Scientist: How does a nanobody hold a surface that mixes greasy side chains, charges and exposed backbone? Our target, an archaeal AsnC/Lrp transcription regulator's ligand binding domain, presents all three across a helix and a neighboring strand.

The target reads: MRRGLDVFVGVVSDEKAPTAEVAARIMQVKGVERVYELTGNFDIMVQASSDSASALNGVIENIRACEGVVSSTTYLVLEAHENR

The starting nanobody reads: QVQLQESGGGLVQAGGSLRLSCAASGRTSSIHGMGWFRQAPGKEREFVATVLLKYGLTVYADFVKGRFTLSRDNAKNMVYLQMNSLKPEDTAVYYCGALNEVILSTDREQYDYWGQGTQVTVSS

Predicted starting complex, target first:
Amino acid sequence: MRRGLDVFVGVVSDEKAPTAEVAARIMQVKGVERVYELTGNFDIMVQASSDSASALNGVIENIRACEGVVSSTTYLVLEAHENR
Amino acid sequence: QVQLQESGGGLVQAGGSLRLSCAASGRTSSIHGMGWFRQAPGKEREFVATVLLKYGLTVYADFVKGRFTLSRDNAKNMVYLQMNSLKPEDTAVYYCGALNEVILSTDREQYDYWGQGTQVTVSS
């Protein structure tokens, strides 16, 4: 069991930036595990984690600091239910 | 219905400090996030700092660089923005925003309630 918190971060990216390039920058942030380009209101969904709640703030701030990220919205994962 | 009232703005010399306050009233049990945004003339309202109240998770805009500290007093339904080392580029109207969902968002479009704003002017 991993210690810490899991999150999903919805990202709105700059229309002038290629979304794939923004996603590639986000992939480099410590704590980011997966990056998805989406349809809908978010351009990118980020799956990330951290060792603690205080460290999570840093992960979120580092995602937002990536060039081409306009805004972010973070959802805390309370419980994960997995299939085999 | 929720009402937000900012206070603490004013005129200050560069390098100085101000403490902004935001008081929430009304149906405050529905509020899960509160934050600060700012708007300079001719610019869009931009994110400054926000907190997810239940968990105390706080996120700052990159330009803050440790100069501002967001704090809260849940018993009084208050949030504060301590602004130190102020620069002329910090001159703006500062808005308090609040949102109903249990999310941490830097997107102004996610916020359900806004105050009237308080002017901060930093002279050189």
């Amino acid at each position: 069991m991993r210690r810490g918190l899991d999150v999903f971060v919805g990202v709105v990216s700059d229309e002038k930036a290629p979304t794939a390039e923004v996603a590639a920058r986000i992939m480099q942030v410590k704590g980011v595990e997966r990056v998805y380009e989406l349809t809908g209101n978010f351009d990118i969904m980020v799956q990330a984690s951290s060792d603690s709640a205080s460290a999570l703030n840093g992960v979120i701030e580092n995602i937002r600091a990536c060039e081409g990220v306009v805004s972010s919205t973070t959802y805390l994962v309370l419980e994960a239910h997995e299939n085999r | 219905q929720v009402q937000l009232q900012e206070s603490g703005g004013g005129l200050v010399q560069a390098g100085g400090s101000l403490r902004l306050s935001c008081a929430a009233s009304g149906r405050t049990s529905s509020i899960h996030g509160m934050g600060w945004f700012r708007q300079a003339p001719g610019k869009e309202r931009e994110f400054v700092a926000t907190v997810l109240l239940k968990y105390g998770l706080t996120v700052y805009a990159d330009f803050v660089k440790g100069r501002f500290t967001l704090s809260r007093d849940n018993a009084k339904n208050m949030v504060y923005l301590q602004m130190n080392s102020l620069k002329p580029e910090d001159t703006a109207v500062y808005y308090c925003g609040a949102l109903n969902e249990v999310i941490l968002s830097t997107d102004r479009e996610q916020y359900d309630y806004w105050g009237q704003g308080t002017q901060v002017t930093v002279s050189s």

Colleague: Every structure, and every gain, loss or tie we discuss, is computed rather than measured. Numbering runs sequentially along each chain, without an antibody scheme. Replacements are always in the nanobody, and each mutant is built on and compared with the best design so far.

Scientist: Take phenylalanine in place of Leu57 in CDR2, with glutamate in place of Ile103 in CDR3. The leucine touches target Ala53, Leu56 and Leu76, the isoleucine target Thr73 and Tyr75. Would this mutant lose grip?

Colleague: Yes, its predicted grip loosens sharply, and no reliable pose emerges. Added bulk or a charge on a greasy contact could be responsible; we can't separate them.

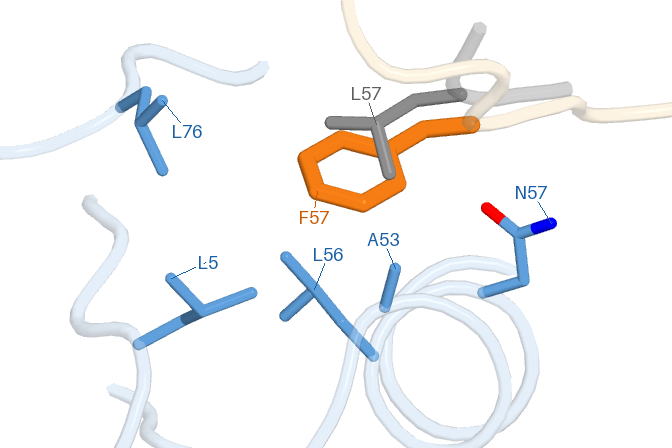
Phenylalanine in place of Leu57 near target Ala53, Leu56 and Leu76, with the old side chain gray, the new orange and target residues blue. These views use one predicted model apiece and draw its polar contacts as dashes; only those that persist from model to model count as bonds in the text.

Scientist: I'm tempted to drop glycine in place of that same Leu57 from the panel. Would I miss a better binder?

Colleague: No, predicted binding declines steeply, with no dependable pose. Glycine removes the hydrophobic contact and makes the backbone more flexible, and either could hurt.

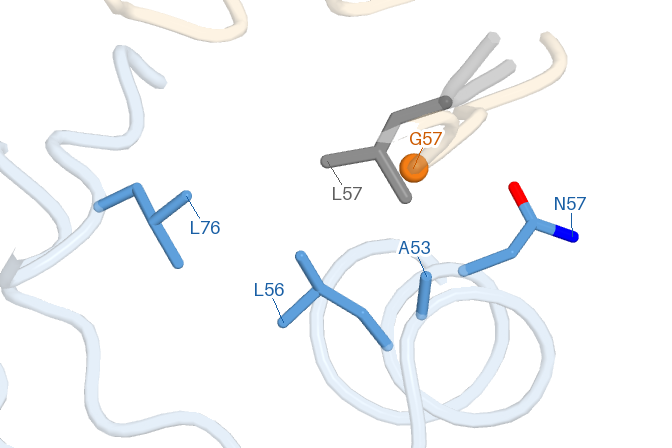
Glycine in place of Leu57, near target Ala53, Leu56 and Leu76.

Scientist: Gln110 in CDR3 only grazes target Phe42 and Thr73. Does methionine in its place improve recognition?

Colleague: Yes, predicted recognition improves, so we carry it forward. Methionine settles against Phe42, though the nanobody's Leu57 leaves target Ala53. A flexible, nonpolar chain probably suits that ring better than an amide.

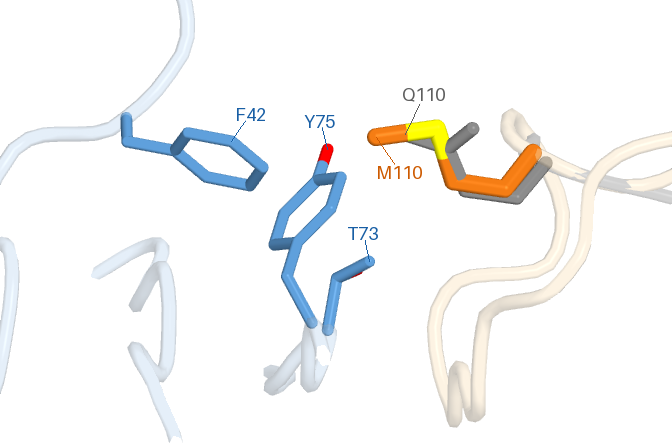
Methionine in place of Gln110, near target Phe42, Thr73 and Tyr75.

Scientist: Thr106 in CDR3 rests against target Arg64 and hydrogen-bonds to it and to the backbone of target Ser72. Would valine in its place loosen the grip?

Colleague: Yes, drastically in the prediction, which finds no trustworthy pose. Valine has threonine's shape without its hydroxyl, so polar bonding likely matters here.

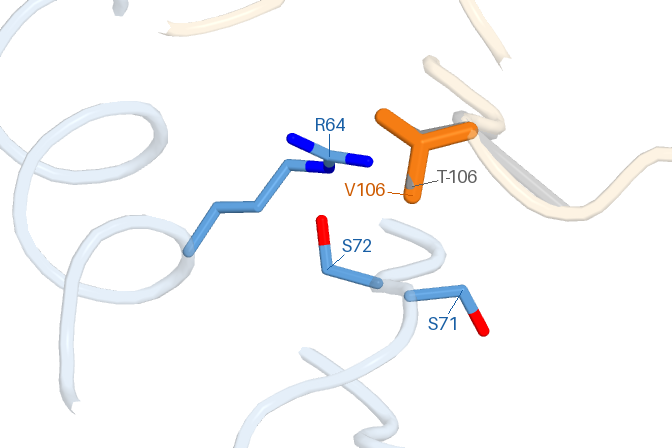
Valine in place of Thr106, overlaid on the earlier pose near target Arg64, Ser71 and Ser72.

Scientist: Ser105 lies against target Thr73, hydrogen-bonding to it and to Ser72's backbone. If I skip alanine in its place, do I miss a better binder?

Colleague: No, predicted binding falls heavily. Alanine merely brushes both residues, and the nanobody's Asp107 loses a hydrogen bond to target Ser71. Contacts gained elsewhere apparently can't make up for the hydroxyl.

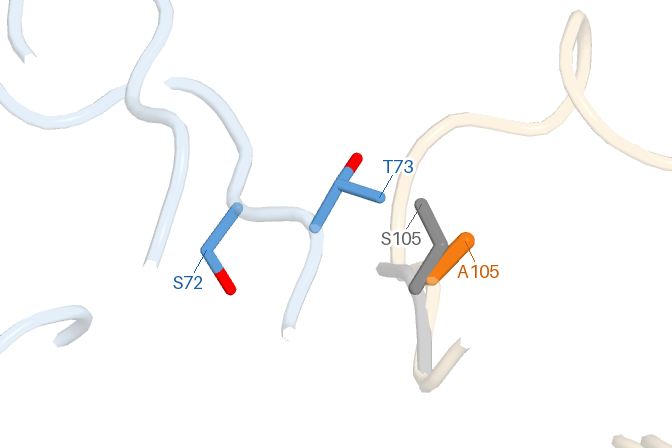
Alanine in place of Ser105, near target Ser72 and Thr73.

Scientist: Does aspartate in place of Thr106, beside target Arg64 and Ser72, confer better recognition?

Colleague: Yes, modelled recognition improves, making this the best design so far. Aspartate keeps the backbone bonds, adds a hydrogen bond to Ser72, touches target Ser71 and forms a salt bridge with Arg64. The backbone of the nanobody's Tyr60 also bonds to that arginine. Pairing the charges plausibly drives the gain.

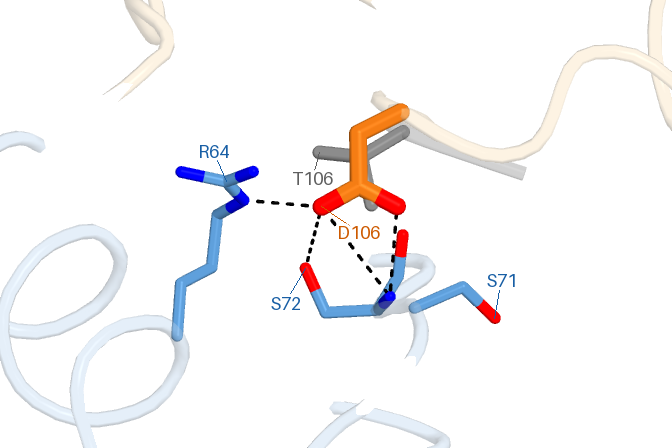
Aspartate in place of Thr106, near target Arg64, Ser71 and Ser72.

Scientist: Arg108 in CDR3 has no lasting target contact. Would proline in its place cost grip?

Colleague: No, the predicted grip stays about the same, so arginine remains. Proline makes no steady contact either, and the loop seems to tolerate it, although Asp107's bond to target Ser71 goes.

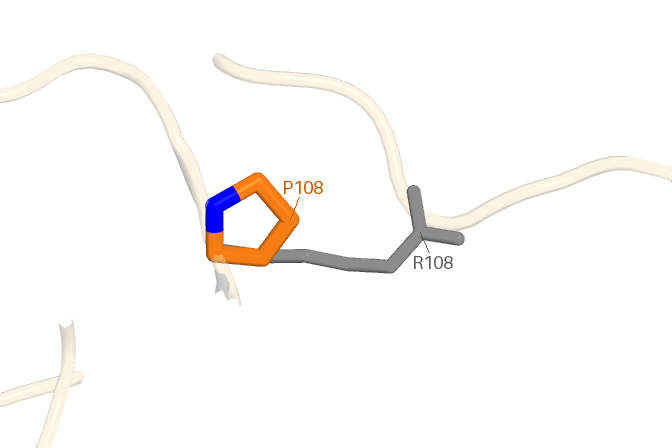
Proline in place of Arg108, with no target residue close enough to draw.

Scientist: Tyr55 in CDR2 leans on target Leu76. Would omitting arginine in its place mean missing a better binder?

Colleague: No, expected binding drops a long way. Arginine still reaches Leu76, so the contacts alone don't explain it. Perhaps a charged chain covers leucine less well than a ring.

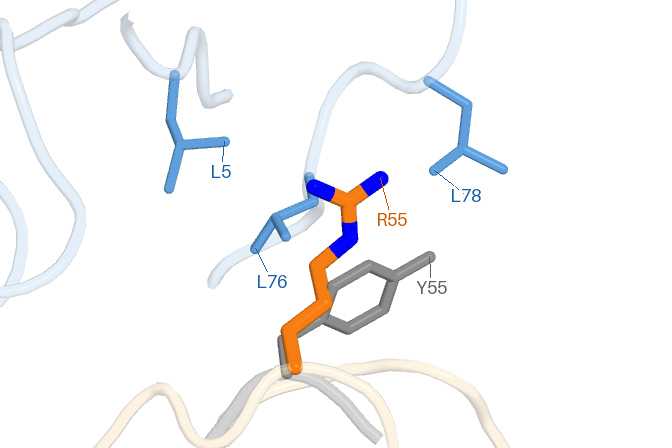
Arginine in place of Tyr55, near target Leu5, Leu76 and Leu78.

Scientist: Leu52 in CDR2 also touches target Leu76. Does phenylalanine in its place improve recognition?

Colleague: No, predicted recognition is much worse. The contact survives, and Leu57 even regains target Ala53. The ring may crowd its loop, but the contacts show no cause.

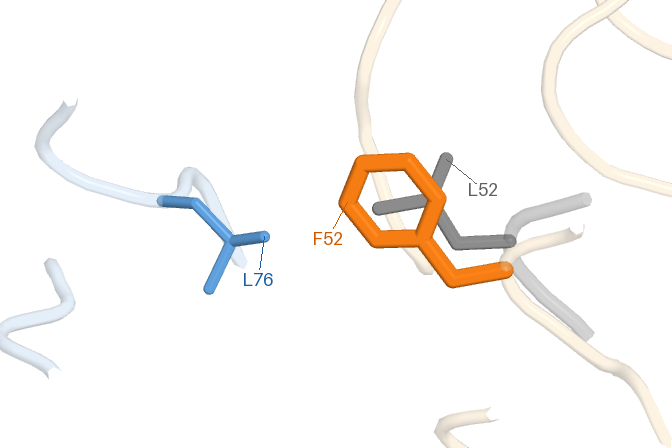
Phenylalanine in place of Leu52, near target Leu76.

Scientist: Consider glutamate in place of Leu57, now against target Leu56 and Asn57, with glycine in place of Asp106, the partner of target Arg64 and Ser72. Would the grip weaken?

Colleague: Yes, severely by prediction, and no convincing pose remains. This puts charge on a greasy patch and deletes the salt bridge; either might suffice.

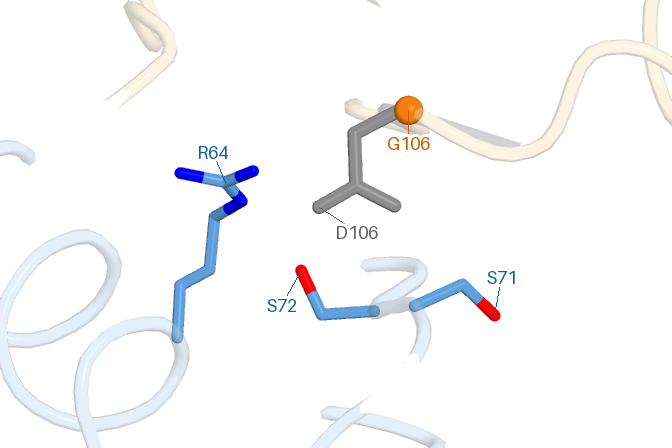
Glycine in place of Asp106, overlaid on the earlier pose near target Arg64, Ser71 and Ser72.

Scientist: Thr58 in CDR2 bonds through its backbone to target Asn57. If I drop isoleucine in its place, am I losing a better binder?

Colleague: No, it is predicted to bind about equally, so threonine stays. The bond persists, presumably because it doesn't need the side chain. Leu57 and Met110 pick up contacts without evident benefit.

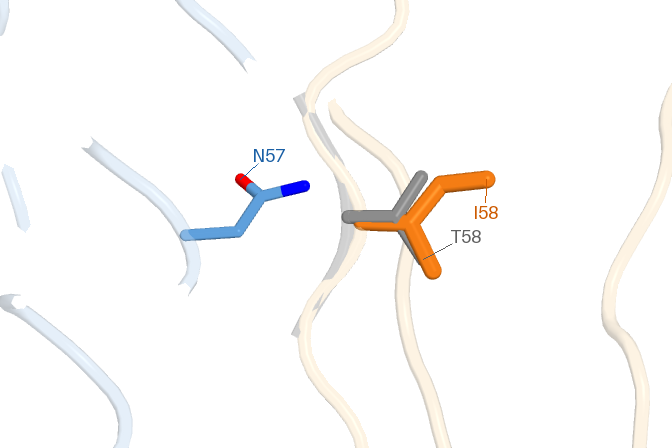
Isoleucine in place of Thr58, near target Asn57.

Scientist: What about aspartate in place of Leu57, by target Leu56 and Asn57, plus glutamate in place of Leu104, whose backbone pairs with target Thr74? Does recognition improve?

Colleague: No, computed recognition worsens greatly, leaving no credible pose. Burying either carboxylate could be costly, and the pair doesn't reveal which matters.

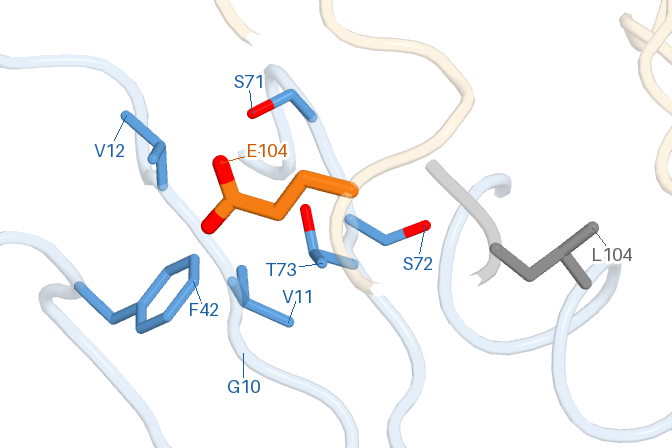
Glutamate in place of Leu104, overlaid on the earlier pose near target Val11, Phe42, Ser72 and Thr73.

Scientist: Val59 in CDR2 sits against target Ile60. Would phenylalanine in its place lose grip?

Colleague: Yes, the modelled grip loosens. The ring still meets Ile60, but the nanobody's Tyr60 loses its backbone bonds to target Glu61 and Arg64, and its Phe47 leaves Arg64. The bulk probably pushes these framework residues off the helix.

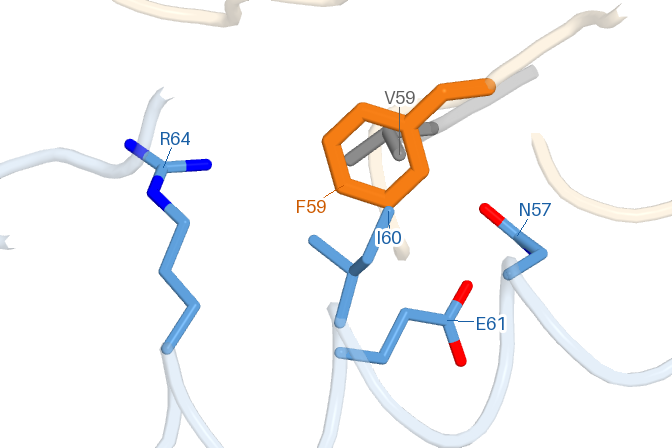
Phenylalanine in place of Val59, near target Asn57, Ile60, Glu61 and Arg64.

Scientist: Suppose I leave out arginine in place of Ser105, which bonds to target Ser72 and Thr73. Do I miss a better binder?

Colleague: No, predicted binding collapses, with no reliable pose. Taken with alanine, that suggests this spot needs both small size and a hydroxyl.

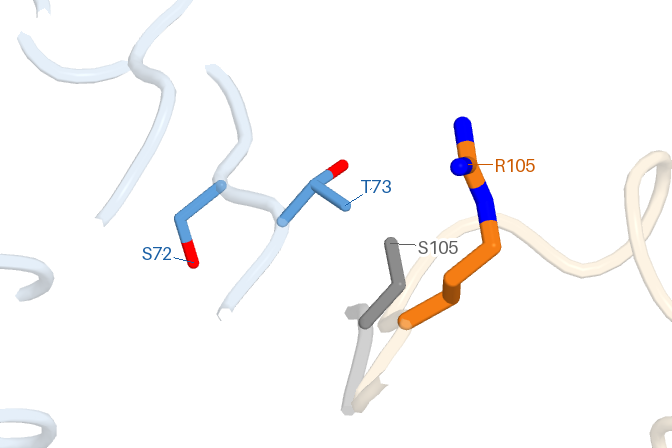
Arginine in place of Ser105, near target Ser72 and Thr73.

Scientist: Take arginine in place of Leu104, paired with target Thr74, and valine in place of Asp106, paired with target Arg64 and Ser72. Is recognition better?

Colleague: No, it is predicted to be far worse, and the pose is uncertain. Valine at 106 was already damaging alone, so this says little about the arginine.

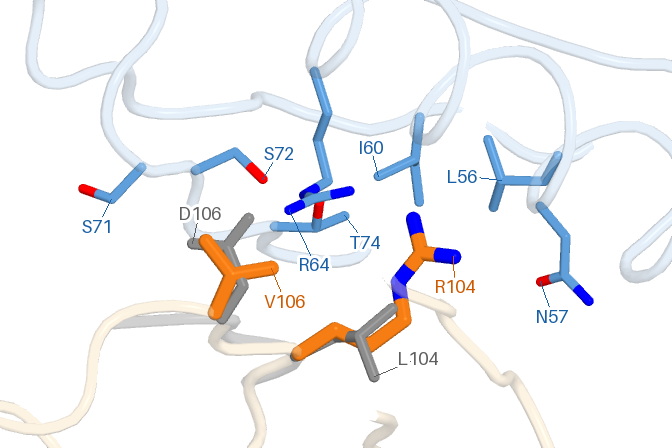
Valine in place of Asp106 and arginine in place of Leu104, overlaid on the earlier pose near target Ile60, Arg64, Ser72 and Thr74.

Scientist: Would serine alone in place of Asp106, at target Arg64, Ser71 and Ser72, loosen the grip?

Colleague: Yes, the expected grip is much looser. Serine hydrogen-bonds to Arg64 and Ser72's backbone, but the salt bridge disappears, as do Tyr60's bond to Arg64 and Asp107's to Ser71. A hydroxyl seems a poor substitute for the charge.

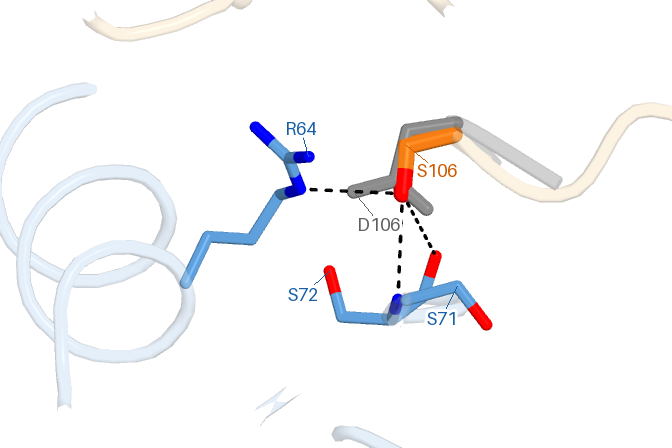
Serine in place of Asp106, near target Arg64, Ser71 and Ser72.

Scientist: Neither Lys54 in CDR2 nor Leu99 in CDR3 steadily touches the target. Would dropping the mutant with glycine in place of Lys54 and isoleucine in place of Leu99 mean missing a better binder?

Colleague: Yes, keep it; it is predicted to bind better. Neither new residue makes steady contact, but Leu57 regains target Ala53 and Leu76, and Val59 reaches target Arg64, while Tyr60 loses its bond to target Glu61. The loops may settle differently, though neither replacement can be credited alone.

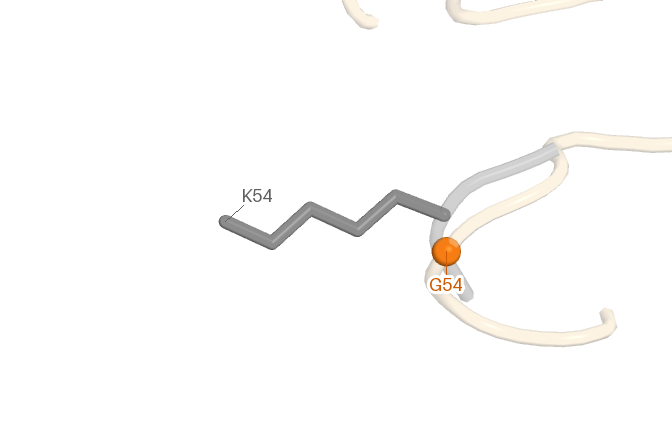
Glycine in place of Lys54, with no target residue close enough to draw.

Scientist: Which design comes out best overall?

Colleague: That one, combining Gly54, Ile99, Asp106 and Met110. It has a confidently modelled interface and is predicted to bind far better than the start.

Its sequence is: QVQLQESGGGLVQAGGSLRLSCAASGRTSSIHGMGWFRQAPGKEREFVATVLLGYGLTVYADFVKGRFTLSRDNAKNMVYLQMNSLKPEDTAVYYCGAINEVILSDDREMYDYWGQGTQVTVSS

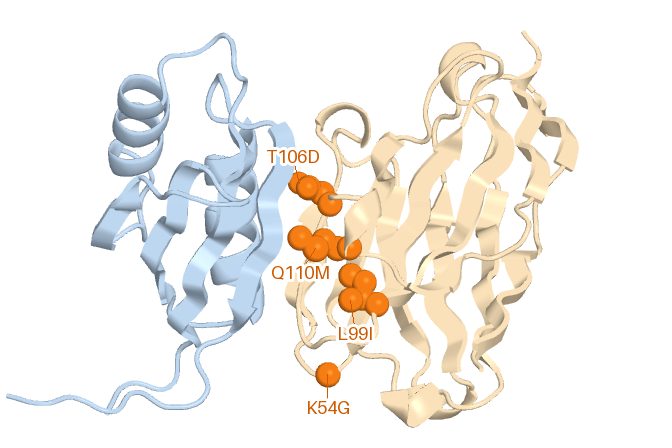
The final complex, target pale blue and nanobody pale orange, with side chains that differ from the start as orange spheres.

Scientist: So what does this target want from a binder?

Colleague: The predictions favor a CDR3 that pairs backbones with the target strand, through Leu104 to Thr74 and Asp106 to Ser72, with a small hydroxyl at nanobody position 105. They favor negative charge at 106 facing target Arg64, which also forms a salt bridge with the nanobody's Asp62.

Around that polar center, they favor Leu52, Tyr55 and Leu57 over target Leu76, compact Val59 against target Ile60, and Met110 on target Phe42. Ile103 covers target Thr73 and Tyr75, though it is never varied alone. Positions 58 and 108 look more forgiving. The predictions argue against larger rings at 52 or 59, glycine at 57, charges on the greasy contacts, and giving up the hydroxyl at 105 or the carboxylate at 106.